The target is an Lrp/AsnC family transcriptional regulator from the TACK group.

Target sequence: MYQIDEVDKKILALLKENSRLAFTKIAEEVGLSEAAVRKRVERLHQEGVIKRFTIEVETGEKVKAIILVSVQPSRPNPLIAQQVKRIDGVDLVLEVAGEVDIVALISGSSMQEINKNIDEVRKIEGLTKTNSMIVLRSWV

Starting minibinder sequence: SEEERKERQRQKIRAALIKLWAAVTPLNDIKNGYEAQIDKLEREGGDQALIAELKAKAAKVMAKINVINNEMNKLLAQFKALN

Predicted structure:
Amino acid sequence: MYQIDEVDKKILALLKENSRLAFTKIAEEVGLSEAAVRKRVERLHQEGVIKRFTIEVETGEKVKAIILVSVQPSRPNPLIAQQVKRIDGVDLVLEVAGEVDIVALISGSSMQEINKNIDEVRKIEGLTKTNSMIVLRSWV
Amino acid sequence: SEEERKERQRQKIRAALIKLWAAVTPLNDIKNGYEAQIDKLEREGGDQALIAELKAKAAKVMAKINVINNEMNKLLAQFKALN
């Protein structure tokens, strides 16, 4: 993994708080030129430390659910996780160390779509158990 | 306060959603069981009369599921409107 320094950490913290912060303002905060900050941000993105620049939106139209997945001991968790991630409506897949093996965040435009997406996950061979819950609120 | 009233209403809606979700989950399991039998029979060239019977059973369960899903959609919209 690419190693980041203390200046990179400060740049990342500022962008995480406000990704629209101008590079000139970031430069003032970290004691660098704007050009040096821009170069560091470009490198952080090229190296995959910054995965993407995106926005978080709230339109009130999406329903979200969390699905907890237990996998048969004979099945590789990463292969199952990849199958889960390929399903439309799956936003995030996590392999976890706990009473379940995989956690997925899914979304849909309605409860009908949520149920369909849960069903698609349940069709994956090699699962022993699934448990799902509807997301009511999130804090970011 | 108004925020306290809103939060009490949110918790009432949450309790209703928990009950509806618990009710719809086993119905989806039943529907999925019928669909799995239908899929197997269709791939294997199975009895068309049995396939039609299973489709009719699945449709009846799906109608119950749709009633619950529609109520959940309504409650989720109400929950959102309190924000």

All structures and outcomes described here are computed, not measured, with each design judged at its predicted binding interface.

## Step 1: E7->D

In the starting design, the initial baseline, E7 on helix 1 forms a salt bridge with target R137. Shortening it to aspartate leaves predicted binding essentially unchanged, and the baseline stays. D7 makes no lasting contact, which suggests that this bridge contributes little.

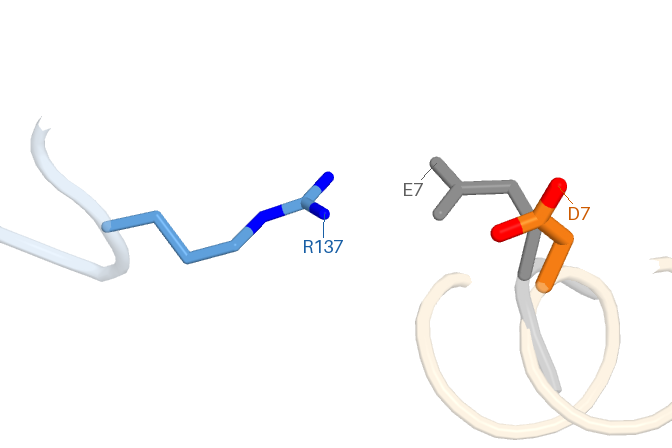
E7->D beside target R137, with the old side chain in gray, the new one in orange and target residues in blue. These views use one predicted model apiece and draw its polar contacts as dashes; only those that persist from model to model count as bonds in the text.

## Step 2: K31->Y and N70->A

Binder K31 on helix 1 pairs with target D119, and N70 on helix 2 hydrogen-bonds to target Q112. With both replaced, the design is predicted to bind more weakly and is dropped. Neither Y31 nor A70 stays in contact with the target. Losing the charge pair, the hydrogen bond or both could account for the decline.

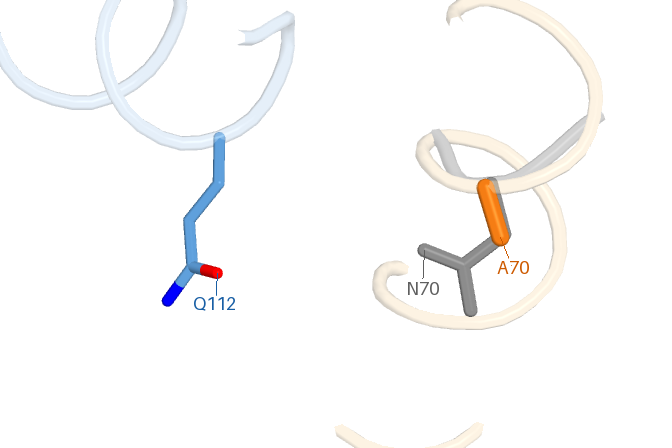
N70->A beside target Q112.

## Step 3: E53->K and N66->D

Both positions lie on binder helix 2, where E53 makes no persistent contact and N66 only grazes target Q112. The edited design scores level with the baseline and is not kept. K53 is likewise off the interface and D66 remains marginal, probably leaving the new charges little to act on.

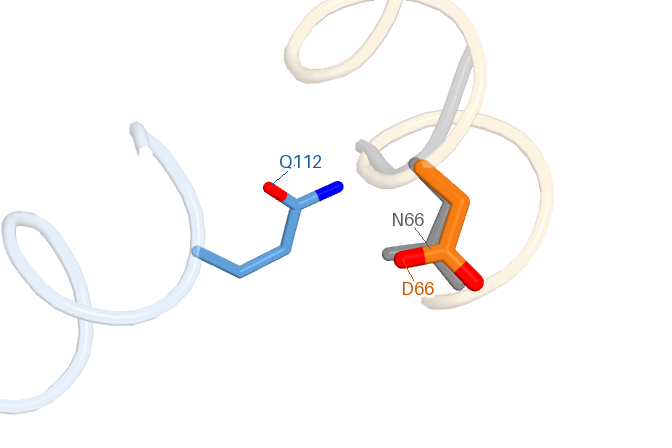
N66->D beside target Q112.

## Step 4: N66->H and N69->Y

Binder N66 brushes target Q112, while N69, a turn along helix 2, rests against target M111 and Q112 and hydrogen-bonds to N115. The modelled interface neither improves nor deteriorates, so the baseline holds.

H66 stays peripheral, and Y69 keeps the asparagine's contacts while adding packing against target N115. On helix 1, however, W21 loses its contact with target N115, D29 its bridge to R122 and N32 its hydrogen bond to D119. Gain and losses may cancel.

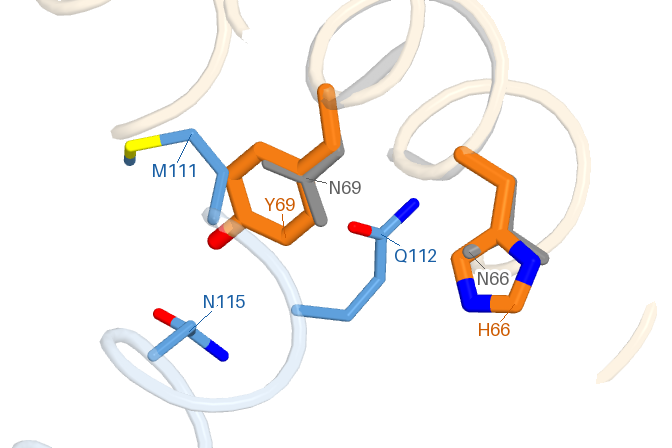
N69->Y and N66->H with target M111, Q112 and N115.

## Step 5: M72->I

Binder M72 on helix 2 lies against target M111. Isoleucine here is predicted to impair binding and is rejected. The complex cannot be modelled with confidence, so the new contacts are unknown. Possibly a shorter, beta-branched side chain cannot mould itself to the target as flexible methionine does.

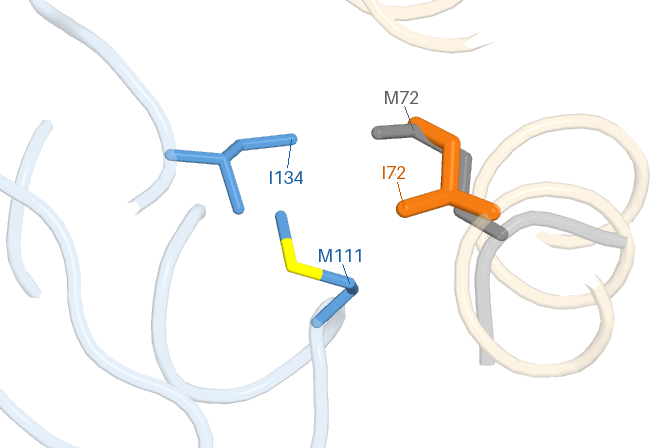
M72->I with target M111 and I134.

## Step 6: R10->L and D29->N

On binder helix 1, R10 sits close to the like charge of target R137, and D29 forms a salt bridge with target R122. Neutralizing both makes no appreciable difference to the score, and neither edit is retained. L10 just reaches R137, while N29 hydrogen-bonds to R122. Relief of repulsion may offset the lost charge pair, or both effects may be small.

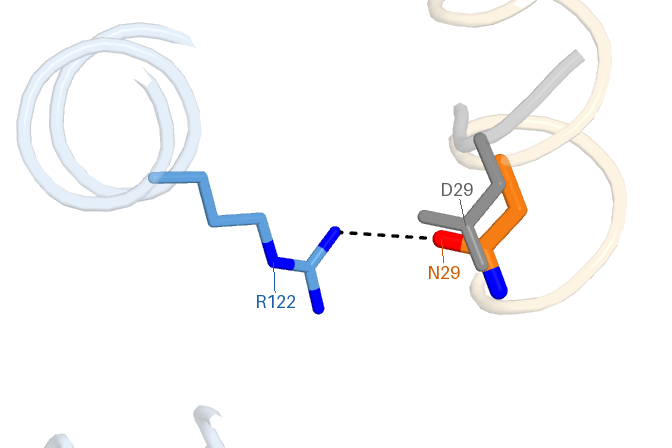
D29->N beside target R122.

## Step 7: N70->D and L76->P

Binder N70 hydrogen-bonds to target Q112, and L76, further along helix 2, nestles against target V63 and M111. The modelled interface deteriorates, and the pair is discarded.

D70 only skims Q112, and P76 retains M111 alone. On helix 1, W21 loses its packing against target M111 and S132, E7 loses its salt bridge, and R14 approaches the like charge of target R137. Proline lacks the backbone NH that a helix needs, so distortion is a plausible cause, although the two edits are not separated.

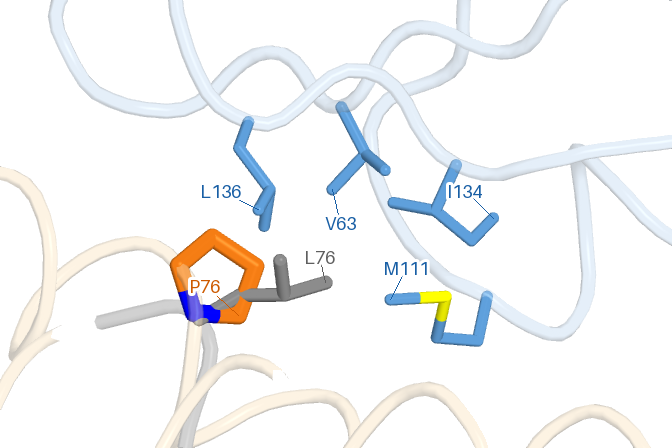
L76->P with target V63, M111, I134 and L136.

## Step 8: F79->Y

Near the end of binder helix 2, F79 leans on target loop residues L136 and R137. Tyrosine is predicted to bind about as tightly, leaving the baseline in place. The ring keeps both contacts and gains a hydrogen bond to R137, which may be worth little if it merely replaces bonds to water.

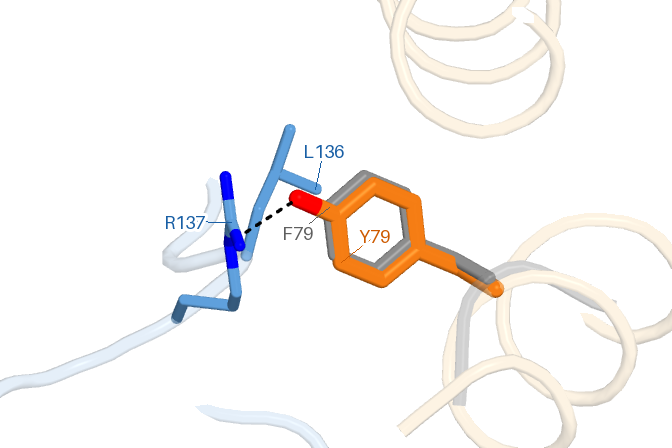
F79->Y with target L136 and R137.

## Step 9: R14->L

Binder R14 on helix 1 lies against target L136. By the score, the leucine variant is inferior, and it is set aside. Although leucine might seem a natural partner for L136, no reliable binding arrangement emerges, so contacts cannot explain the result.

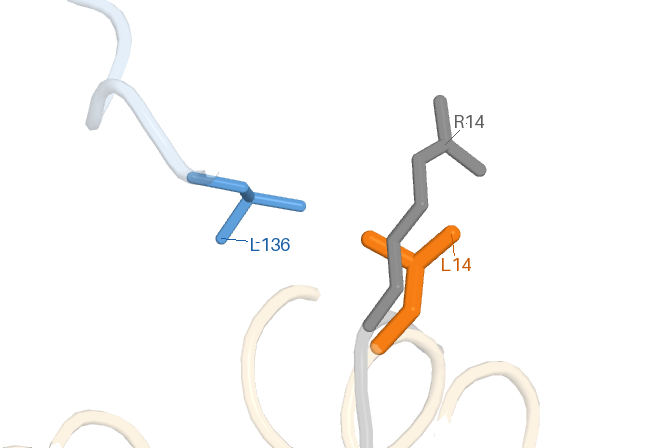
R14->L beside target L136.

## Step 10: L17->S and F79->I

Binder L17 on helix 1 lightly touches target L136, and F79 covers both L136 and R137. Together the edits are predicted to impair binding, and the baseline stands.

S17 remains marginal, and I79 keeps only R137. New packing of binder R10 against target R137, and of binder M72 against target I134, evidently does not compensate. Thinner nonpolar cover over L136 may be responsible, or serine may weaken the binder's own helical packing.

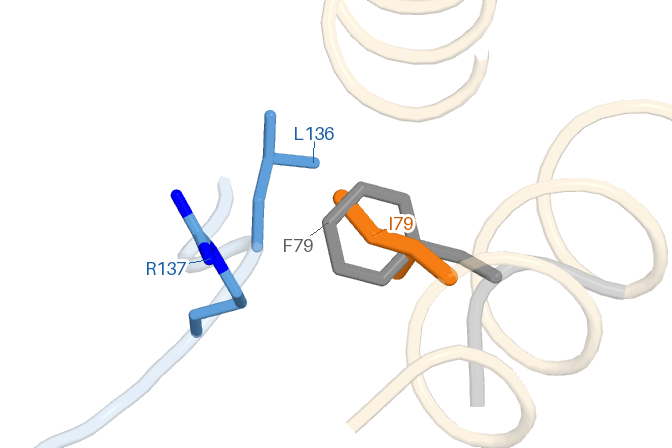
F79->I with target L136 and R137.

## Step 11: W21->S

W21 on binder helix 1 spans target M111, N115, I118, S132 and I134, and hydrogen-bonds to the S132 backbone. Despite the loss of bulk, predicted binding is comparable with serine, and the baseline keeps W21.

S21 makes only a glancing contact with target I134, and the E7 bridge disappears. Binder V24 now meets target N115 and binder N28 meets target D119, suggesting that the helix resettles and partly makes up for the missing ring.

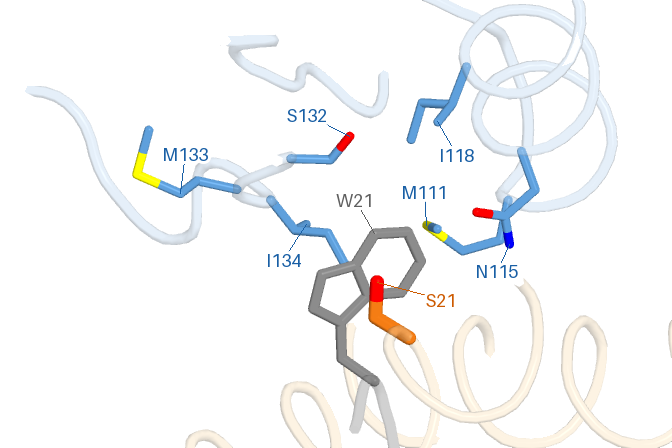
W21->S with target M111, N115, I118, S132 and I134.

## Step 12: N66->S

Binder N66 sits at the fringe of the interface, just within reach of target Q112. Serine leaves the modelled interface much as it was and is not adopted. Its contact is equally faint, consistent with a position that tolerates varied side chains.

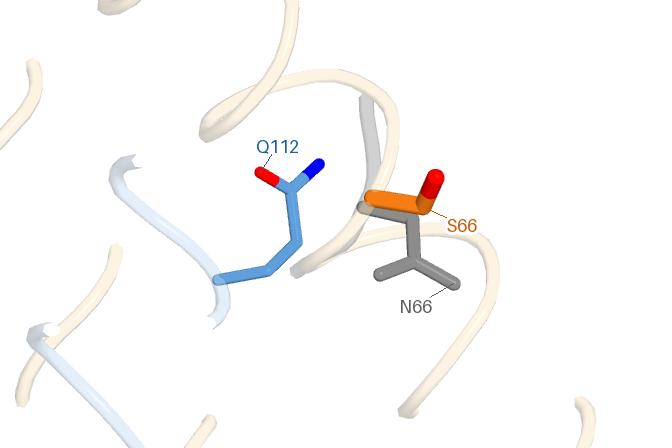
N66->S beside target Q112.

## Step 13: W21->D and N66->D

These edits replace the binder tryptophan that covers the target patch around M111, I118 and I134, and the asparagine bordering target Q112. Weaker binding is predicted, so neither goes forward.

D21 contacts only I134, D66 stays marginal, and the E7 bridge is lost. Because D66 was tolerated in step 3 and S21 in step 11, the likelier cause is a charge placed against a largely nonpolar patch, rather than loss of the ring alone.

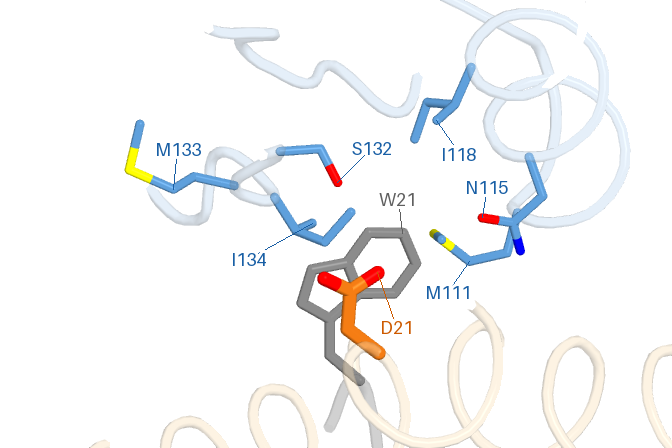
W21->D with target M111, N115, I118, S132 and I134.

## Step 14: R14->A and N70->Q

Binder R14 contacts target L136, and N70 supplies a hydrogen bond to target Q112. The double variant is neither superior nor inferior by the score, and the baseline remains.

Both new side chains make only faint contact with those partners, and binder W21 loses its packing against target S132. Neither original interaction appears essential. The result of step 9 may therefore reflect something particular to leucine, and that of step 2 may owe more to K31->Y.

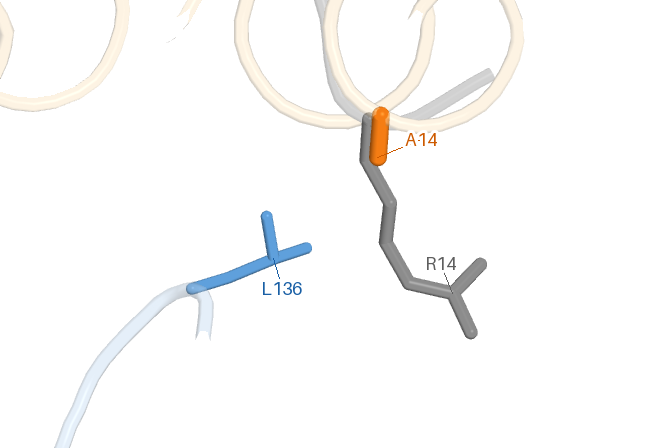
R14->A beside target L136.

## Step 15: N28->S

In binder helix 1, N28 hydrogen-bonds to target N115. The serine variant is predicted to bind more tightly and becomes the baseline.

S28 lacks that bond and only brushes target D119 and R122. The E7 bridge and the packing of W21 against target S132 also disappear, so the contacts do not explain the gain. A smaller side chain may let the helix sit more comfortably.

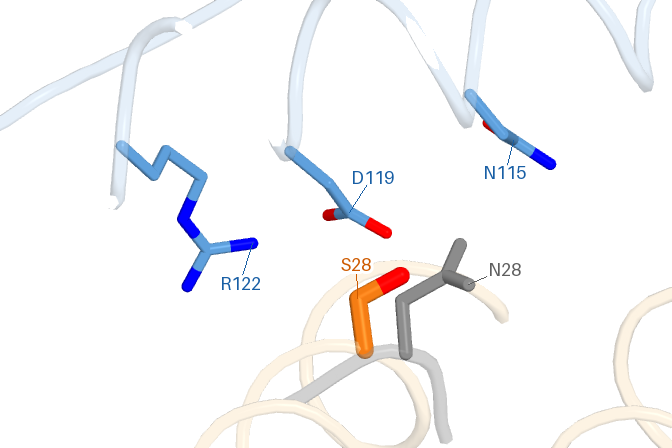
N28->S with target N115, D119 and R122.

## Step 16: F79->L and K80->R

In the new baseline, binder F79 rests on target L136 and R137, while K80 lies along target E61 and forms a salt bridge with it. Predicted binding holds steady, and S28 remains the only change carried forward.

L79 keeps just L136, and R80 touches E61 without the bridge, while binder W21 regains its packing against target S132. This end of helix 2 seems to tolerate conservative changes.

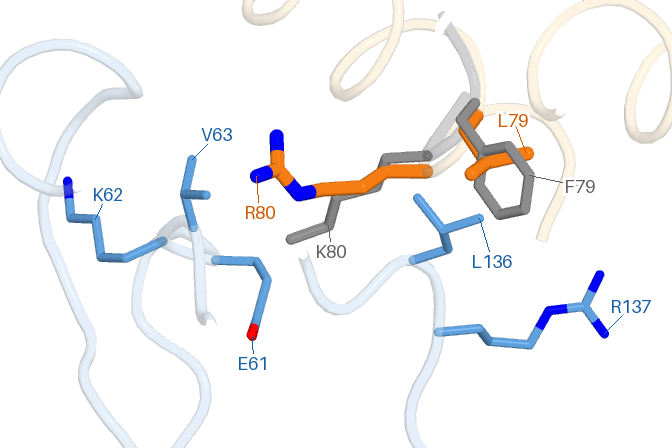
K80->R and F79->L with target E61, L136 and R137.

## Step 17: N32->L and N69->A

Binder N32 on helix 1 now only grazes target D119 and K123. N69 on helix 2 contacts target M111 and Q112 and hydrogen-bonds to N115. The modelled interface improves greatly, and both edits join S28 in the baseline.

L32 settles against target D119, R122 and K123, plausibly using the nonpolar stems of these charged side chains. A69 keeps M111 and Q112 but gives up N115, which now hydrogen-bonds to binder S28. Both new residues also favor helices more than asparagine does. Neither edit is tested alone, so the gain belongs to the pair.

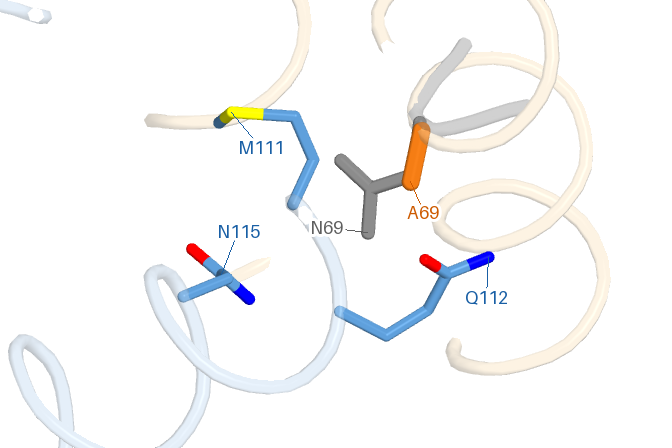
N69->A with target M111, Q112 and N115.

## Step 18: N70->S

Binder N70 still hydrogen-bonds to target Q112. With serine, no clear change in binding is predicted, and the baseline keeps asparagine. S70 bonds to the same partner, so a small hydroxyl apparently serves as well as the amide.

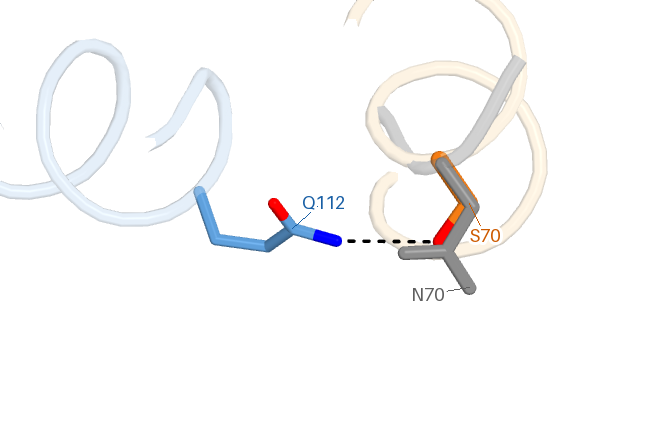
N70->S beside target Q112.

## Step 19: A23->E

A23 on binder helix 1 has no sustained contact with the target. Glutamate proves equivalent by the score and is not taken up. It also stays clear of the target, which probably explains the lack of effect.

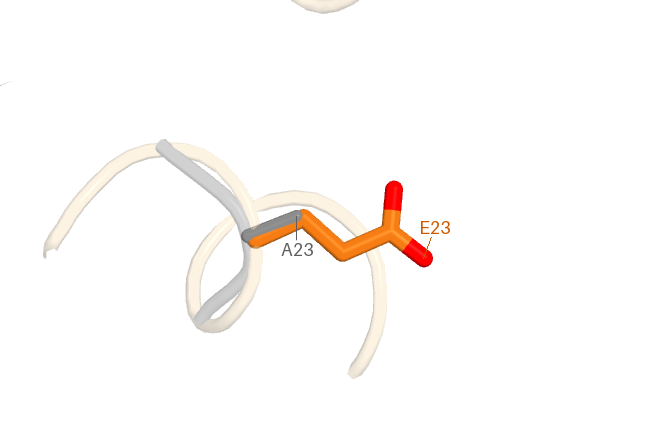
A23->E, with no target residue close enough to be drawn.

## Final design and design guidance

The best design is the baseline from step 17, carrying N28->S, N32->L and N69->A. Its interface is modelled with confidence, and it is predicted to bind far more tightly than the starting design.

Final sequence: SEEERKERQRQKIRAALIKLWAAVTPLSDIKLGYEAQIDKLEREGGDQALIAELKAKAAKVMAKINVIANEMNKLLAQFKALN

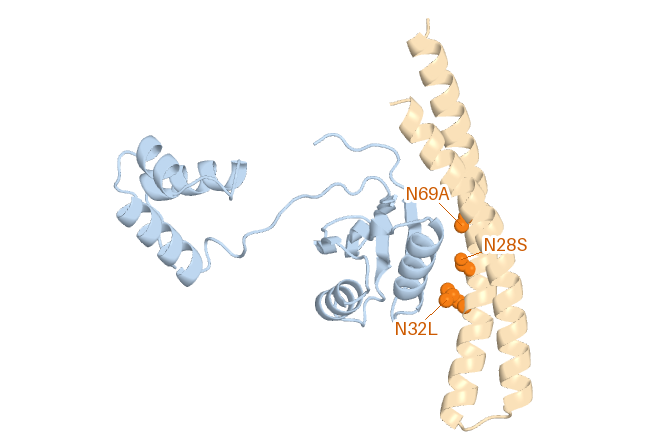
The whole final complex, with the target in pale blue, the binder in pale orange and side chains that differ from the start as orange spheres.

Along the target helix running from M111 to K123, the predictions favor a small polar residue at binder position 28, and leucine at 32 combined with alanine at 69. Binder D29, K31 and E35 complement target R122, D119 and K123, respectively, although the charge at 29 appears dispensable.

Around target M111, the predictions favor keeping binder M72 and L76 as nonpolar contacts. W21 covers the adjoining patch, though serine is tolerated there. Binder N73, never varied, and asparagine or serine at 70 hydrogen-bond to target Q112. Aromatic residues or leucine at 79 suit the target loop at L136.

The predictions argue against isoleucine at 72 and leucine at 14. From paired edits, they also caution against aspartate at 21, proline at 76, tyrosine at 31, and serine at 17 with isoleucine at 79. Binder positions 7, 23, 53 and 66 show little effect on predicted binding with the residues tried.